Antibody Fv variants against the RNA-binding protein KhpA

The binder covers a mixed surface on KhpA from Candidatus Peregrinibacteria: an acidic loop with an exposed leucine, strands bearing lysines, and an arginine-bearing helix with the loop that follows it. All structures and binding changes described here are computed predictions, and none comes from a lab measurement.

Target sequence: MSEDTATLPGYAFLQYVLDALCEDKDQLVIEGKKDELGILLTVRVSERDMGKLIGKGGQTVKALRTLIRIIGGNAAERVNLKILEPDSASLAA

Starting Fv: VH: QVQLVQSGAEVKKPGASVKVSCKASGYTSTDEFMHWVRQAPGQGLEWMGYINPADGIAKYNEKFRGKATMTSDTSASTAYMELSSLRSDDTAVYYCAREDVSGSGFAYWGQGTTVTVSS VL: DIVMTQSPSTLSASVGDRVTITCKASQDTHNMAAWYQQKPGKAPKLLISDASKLESGVPSRFSGSGSGTEFTLTISSLQPDDFATYFCQQIYGGPITFGQGTKLEIK

Predicted complex (target, then binder):
Amino acid sequence: MSEDTATLPGYAFLQYVLDALCEDKDQLVIEGKKDELGILLTVRVSERDMGKLIGKGGQTVKALRTLIRIIGGNAAERVNLKILEPDSASLAA
Amino acid sequence: QVQLVQSGAEVKKPGASVKVSCKASGYTSTDEFMHWVRQAPGQGLEWMGYINPADGIAKYNEKFRGKATMTSDTSASTAYMELSSLRSDDTAVYYCAREDVSGSGFAYWGQGTTVTVSS
Amino acid sequence: DIVMTQSPSTLSASVGDRVTITCKASQDTHNMAAWYQQKPGKAPKLLISDASKLESGVPSRFSGSGSGTEFTLTISSLQPDDFATYFCQQIYGGPITFGQGTKLEIK
Repeated sequence: MSEDTATLPGYAFLQYVLDALCEDKDQLVIEGKKDELGILLTVRVSERDMGKLIGKGGQTVKALRTLIRIIGGNAAERVNLKILEPDSASLAA
Repeated sequence: QVQLVQSGAEVKKPGASVKVSCKASGYTSTDEFMHWVRQAPGQGLEWMGYINPADGIAKYNEKFRGKATMTSDTSASTAYMELSSLRSDDTAVYYCAREDVSGSGFAYWGQGTTVTVSS
Repeated sequence: DIVMTQSPSTLSASVGDRVTITCKASQDTHNMAAWYQQKPGKAPKLLISDASKLESGVPSRFSGSGSGTEFTLTISSLQPDDFATYFCQQIYGGPITFGQGTKLEIK
């Protein structure tokens, strides 16, 4: 369990972007973990916000992952992003 | 169009050390983390760790801490992995590899460097 | 460590066969899993990322599916070029771990 999840590289950027993109802000959850592979930021959003974050052909999530990797690199950390499936049926990620 | 080119095969005696290089070319827009992977003869793949070439900071699989030392030379776009106090069970092919931001996994691999440790 | 258990260890098949290789993770990987093909003397080649995403330049006869703990690589109609060793991988947690491999041999 990370004590300072909000201070992980990329977290504040991700929070800012997702606050702007998501309509169901009360269902937006960002978590982070750190181990010898680096930092993983995981995101859960509402089902209706999911398509917006994935984007056509996955282009939006790919762009977010790219920026998160760059922010991580500036902080000497490998930072990755995963948008989790909603609790309903499996969706393309 | 990313290419990873590794240094050539090495034959070493027990107790020696070896330094393997991995030069990245053809993709110059970012400093990407370089992973190292070991494959002993007839065996599977083992992740050894990675280095950030931009600052030279490495993270190790605990199994290889003390055995492997990863360094980099950003001006040459080259990562290095040194193995110390070689033993016969260090005989393996050593790969450098790089992720692609579009998905999980290593999209780019060096050709491998065979290190043979024998008396 | 997340253990990736791959089955079968060896698979004999003929050109045109549909083949399936399975990989089971000891923990939920959130589908952060990949499949590789490796031919003798060559580096592994990434086939599938994120459990099911076909990599660019990989033939469409290859497909991946799975949950966070169980993953399947399928070759719908085996071609001569497909006889190789296949590895699964998880990249959710450190250390990164691979399955022990499946050698796909000509029958």

Binder residues carry H: for the heavy chain or L: for the light chain, and target residues have no prefix. Numbering runs sequentially along each chain. Each variant is built on and compared with the working design, the best one so far.

H:Y50R + H:I57L changes CDR-H2, where H:Tyr50 rests against Leu37 and Arg78 and H:Ile57 grazes Ala76. Against the target, this form is predicted to perform far worse than the working design. No reliable binding arrangement emerges. An arginine beside Arg78 could trade aromatic packing for charge repulsion, though the two swaps are not tested apart.

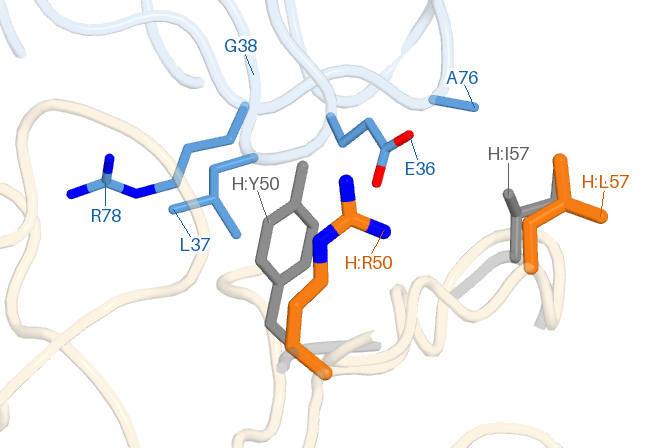
H:Y50R + H:I57L near Leu37, Ala76 and Arg78, with old side chains in gray, new ones in orange and target residues in blue. The close-ups each come from a single predicted structure, whose polar contacts are dashed; a bond that most other predictions lack is treated as absent in the text.

H:S102A + L:I91L alters two marginal contacts: H:Ser102 in CDR-H3 brushes Arg65, and L:Ile91 in CDR-L3 brushes Leu37 and Arg78. Basically, the pair leaves predicted binding about where it is, and neither swap is kept. H:Ala102 makes a backbone hydrogen bond to Arg65, while L:Leu91 just reaches Leu37. Both positions seem to tolerate modest changes.

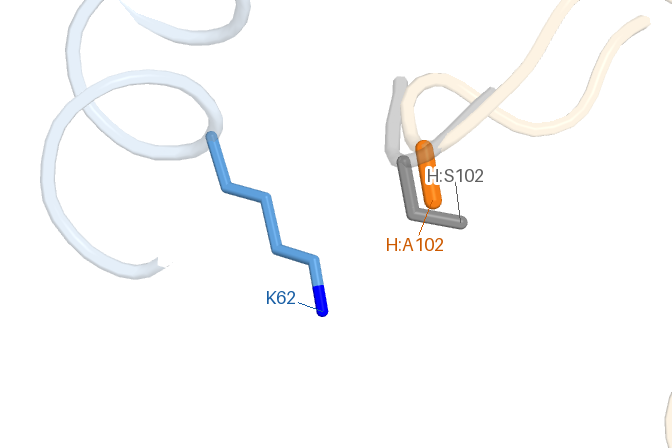
H:S102A shown with target Lys62.

H:F33E + L:M32N replaces H:Phe33 in CDR-H1, which lies against Glu77 and Arg78, and L:Met32 in CDR-L1, which lies against Leu40 and Lys82. The variant gives a large loss in predicted affinity. Its placement is uncertain, but trading two hydrophobic side chains for polar ones probably costs packing, and the glutamate may also repel Glu77.

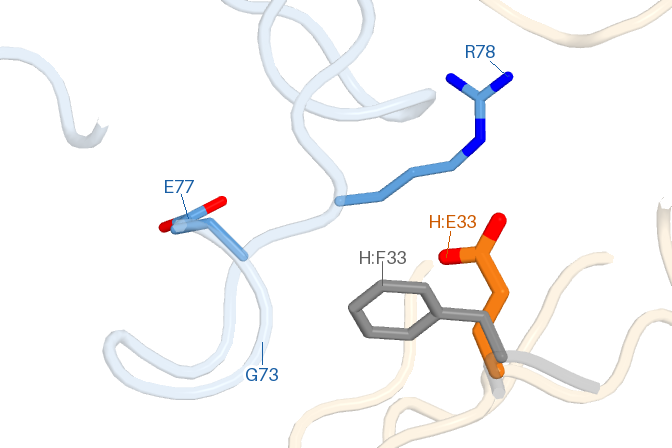
H:F33E overlaid on the working design's pose, near Gly73, Glu77 and Arg78.

L:G94N adds a side chain to a CDR-L3 glycine whose backbone hydrogen-bonds to Asp35. This form is expected to bind far less well than the working design. Its contacts cannot be assigned reliably. Glycine takes little room and allows unusual backbone angles, either of which may be needed this close to the target's acidic loop.

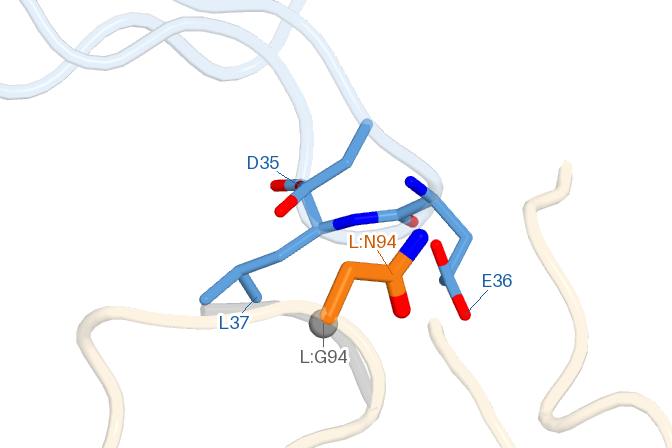
L:G94N overlaid on the working design's pose, beside Asp35, Glu36 and Leu37.

L:M32F puts a ring in place of the methionine that contacts Leu40 and Lys82. The swap pushes predicted binding downward. The complex is too uncertain to show new contacts, but hydrophobicity alone appears insufficient here: a flexible methionine may fit against the strands where a rigid ring cannot.

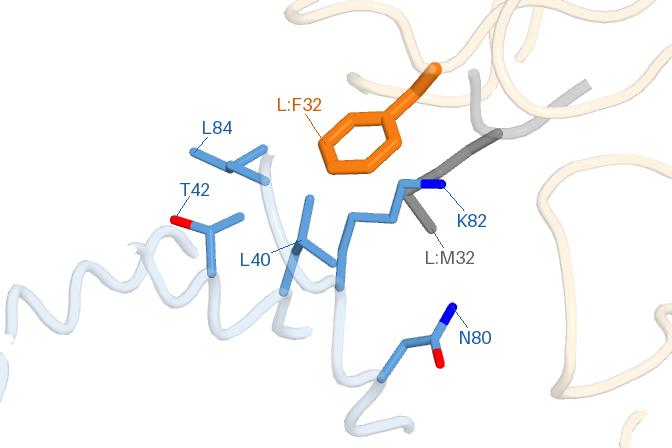
L:M32F among Leu40, Thr42, Asn80, Lys82 and Leu84.

L:G94N + L:P95E changes the glycine bonded to Asp35 along with the neighboring proline, which lightly touches Glu36. The predicted result is a large affinity loss, with no dependable pose. The glycine swap is already costly alone, so the share of L:P95E is unclear, although it could loosen the loop and bring like charges together.

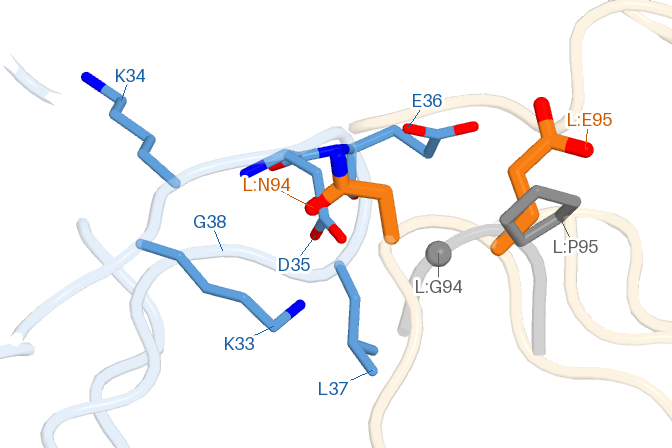
L:G94N + L:P95E overlaid on the working design's pose, along Lys33 to Gly38.

L:H30Y + L:Y92F changes two aromatic residues. L:His30 in CDR-L1 touches Leu84 and has a backbone hydrogen bond to Lys82. L:Tyr92 in CDR-L3 lies against Lys33 and Leu40, with a backbone hydrogen bond to Lys33. This form is predicted to outperform the working design and takes its place.

L:Tyr30 gives up the Lys82 bond but spreads across Leu84, Ser88, Ala89 and Leu91, hydrogen-bonding to the backbone of Ala89 and Ser90. L:Phe92 keeps the earlier contacts and adds Leu91. Together the rings probably help by engaging the target's C-terminal tail, though neither can be credited alone.

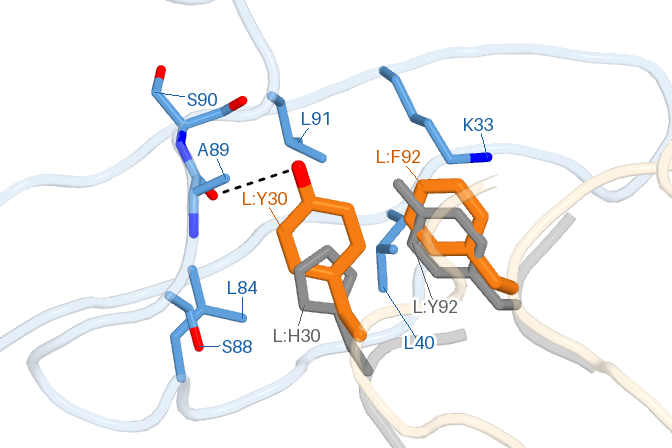
L:H30Y + L:Y92F with Lys33, Leu40, Leu84 and Ser88 to Leu91.

H:F33Y adds a hydroxyl to the CDR-H1 ring, which in the current working design rests on Arg78. The swap pushes modelled binding upward and is carried forward. H:Tyr33 contacts both Arg69 and Arg78 and hydrogen-bonds to the Glu77 backbone, while L:Pro95 settles against Glu36. The likely benefit is a polar anchor gained without sacrificing aromatic packing.

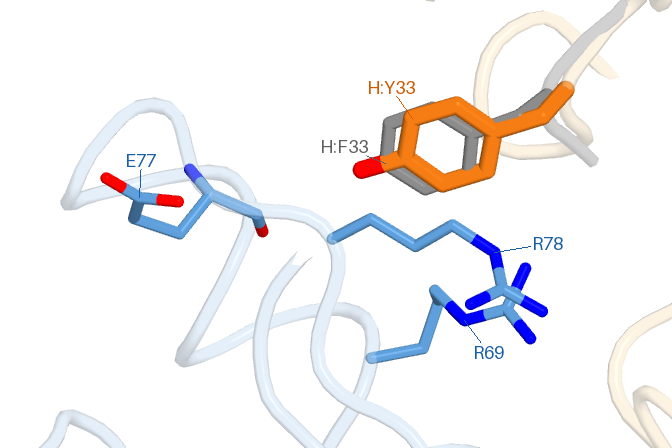
H:F33Y beside Arg69, Glu77 and Arg78.

L:Y30N + L:F92Y replaces the tyrosine lying along Leu84 and the tail, and the phenylalanine touching Lys33, Leu40 and Leu91. The variant yields a loss in predicted affinity. L:Asn30 retains only Leu84, L:Tyr92 no longer reaches Leu91, and L:Pro95 loses its packing against Glu36. This supports the idea that the tail contacts matter, with asparagine probably too short to supply them.

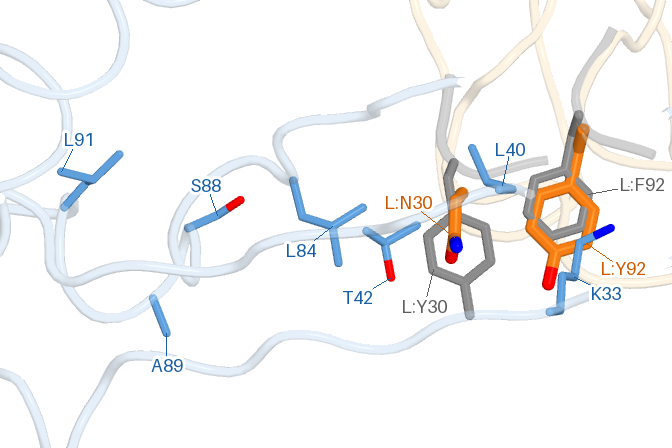
L:Y30N + L:F92Y with Lys33, Leu40, Leu84, Ser88, Ala89 and Leu91.

H:Y33R replaces the ring that contacts Arg69 and Arg78 and bonds to the Glu77 backbone. Against the target, this form is computed to do far worse than the working design. It has no trustworthy pose, but a positive charge beside two arginines is a plausible liability. Both charged residues tried here occur in poorly ranked variants, suggesting that the ring itself matters.

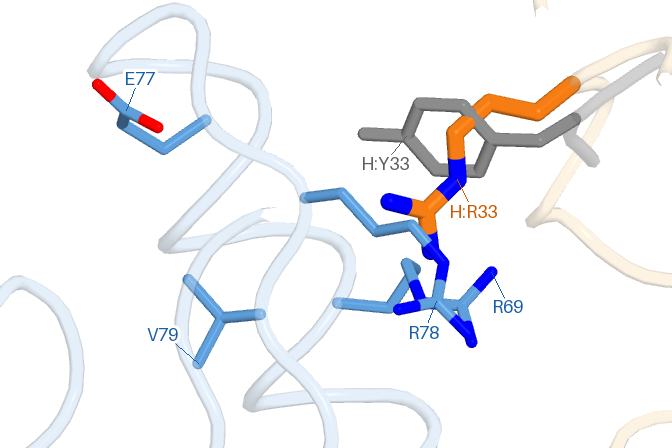
H:Y33R overlaid on the working design's pose, near Arg69, Glu77, Arg78 and Val79.

H:K59F changes the CDR-H2 lysine that forms a salt bridge with Glu77. The swap drives predicted binding sharply downward. The binder cannot be placed with confidence. Phenylalanine offers no charge to pair with the glutamate, which is the likely cost, and its bulk may add to it.

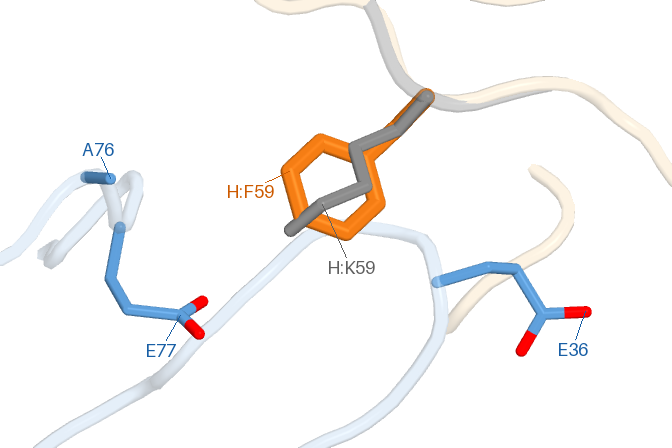
H:K59F overlaid on the working design's pose, near Glu36, Ala76 and Glu77.

H:Y50L + L:I91L changes two residues near Leu37 and Arg78. H:Tyr50 sits against both and at this stage also hydrogen-bonds to the Leu37 backbone, whereas L:Ile91 only skims them. The outcome is a large predicted affinity loss, and the new contacts are unresolved. Since L:I91L is tolerated in an earlier pair, suspicion falls on the removal of the tyrosine's ring and hydroxyl.

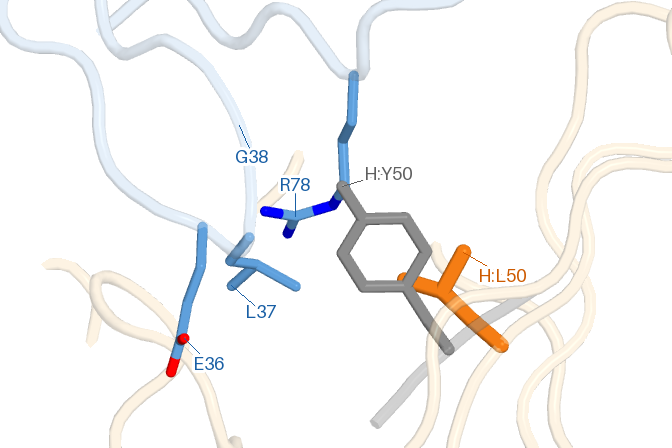
H:Y50L with Glu36, Leu37, Gly38 and Arg78.

L:F92H + L:G93E alters adjacent CDR-L3 residues. L:Phe92 bonds to Lys33 through its backbone and contacts Lys33, Leu40 and Leu91, while L:Gly93 grazes Lys33, Asp35 and Leu37. This form is predicted to perform far below the working design.

L:His92 hydrogen-bonds to Lys33 and L:Glu93 forms a salt bridge with it, but the phenylalanine's packing is gone. L:Tyr30 gains a backbone bond to Lys82 while losing Ser88, Leu91 and its bond to Ala89, and H:Lys59 ends up near the like-charged Lys34. The added polar contacts apparently cannot offset the lost packing and looser hold on the tail.

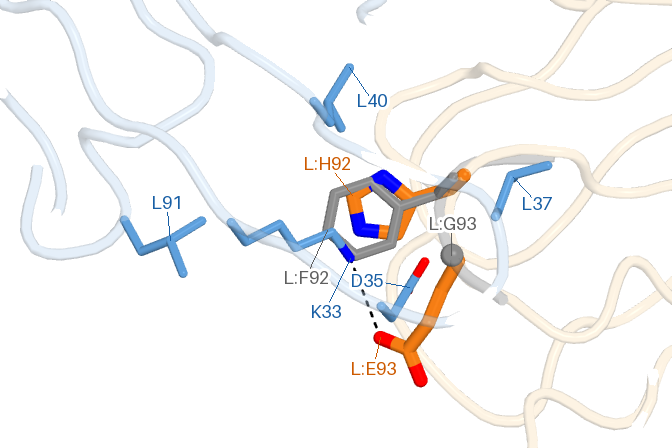
L:F92H + L:G93E among Lys33, Asp35, Leu37, Leu40 and Leu91.

H:S104L + L:G93S changes a CDR-H3 serine with no consistent target contact and the glycine that grazes Lys33, Asp35 and Leu37. The pair moves predicted binding upward, and both swaps enter the working design.

L:Ser93 hydrogen-bonds to Asp35, and H:Leu104 lightly touches Arg65 and Asn80. H:Gly103 gains a backbone bond to Arg78, while the packing of H:Val101 against Thr66 and of L:Pro95 against Glu36 is lost. The gain may come from the serine's bond, a shift in CDR-H3, or both.

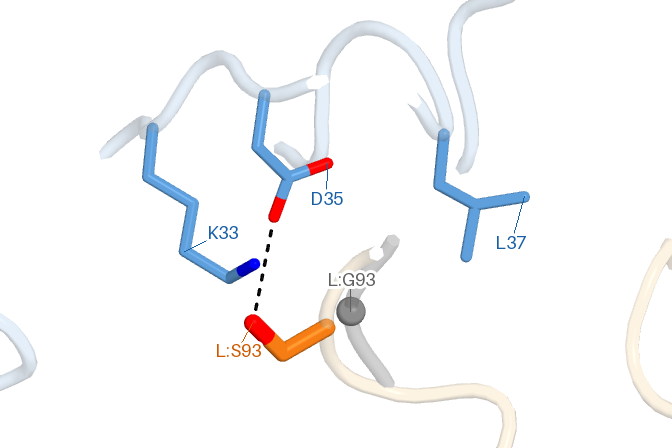
L:G93S beside Lys33, Asp35 and Leu37.

L:G94Y + L:P95K places large side chains at the glycine bonded to Asp35 and the proline that skims Glu36. The variant shows a large loss in computed affinity and no convincing pose. Lysine might seem suited to an acidic loop, but the result matches the other variants lacking L:Gly94, pointing to crowding or a distorted turn.

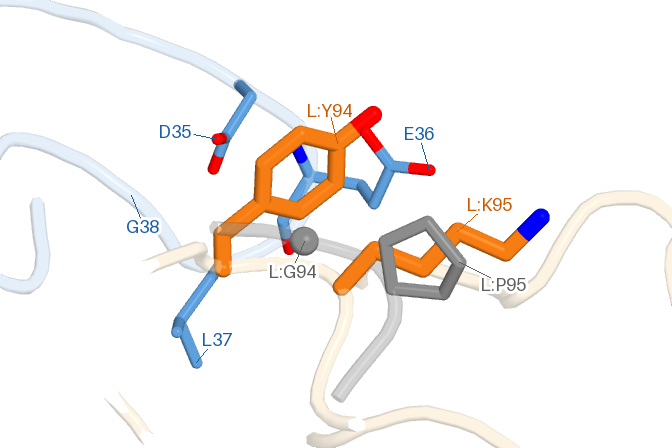
L:G94Y + L:P95K overlaid on the working design's pose, along Asp35 to Gly38.

The best design overall carries H:F33Y + H:S104L + L:H30Y + L:Y92F + L:G93S. It ranks far above the start in predicted binding, and its interface is modelled with confidence.

Final Fv: VH: QVQLVQSGAEVKKPGASVKVSCKASGYTSTDEYMHWVRQAPGQGLEWMGYINPADGIAKYNEKFRGKATMTSDTSASTAYMELSSLRSDDTAVYYCAREDVSGLGFAYWGQGTTVTVSS VL: DIVMTQSPSTLSASVGDRVTITCKASQDTYNMAAWYQQKPGKAPKLLISDASKLESGVPSRFSGSGSGTEFTLTISSLQPDDFATYFCQQIFSGPITFGQGTKLEIK

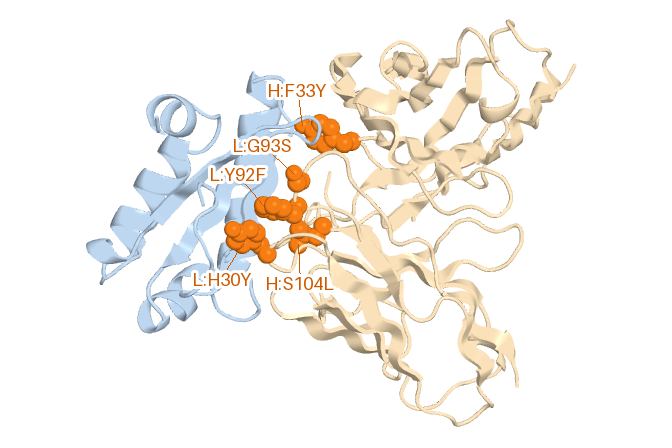
The whole final complex, with the target pale blue, the binder pale orange and side chains that differ from the start as orange spheres.

The predictions favor aromatic packing supported by well-placed polar contacts. On the heavy chain, that means tyrosines at H:33 and H:50 around Arg78, with H:Lys59 paired to Glu77 and H:Glu99 to Arg69 and Arg78. On the light chain, L:Tyr30 and L:Phe92 together reach the tail, and flexible L:Met32 covers Leu40 and Lys82. The acidic loop appears to suit small residues, with L:Ser93 and L:Gly94 bonding to Asp35, although the serine is only tested alongside H:Leu104. H:Trp47 on Glu36, L:Ile96 on Leu37, L:Asp50 paired with Lys82 and the H:Gly103 backbone complete the modelled interface, but like H:Glu99 they are never varied.

The predictions argue against replacing the heavy-chain rings with charged or aliphatic residues, removing the charge at H:59, putting a rigid ring at L:32, adding bulk at L:94, or trading packing on the tail for extra polar contacts.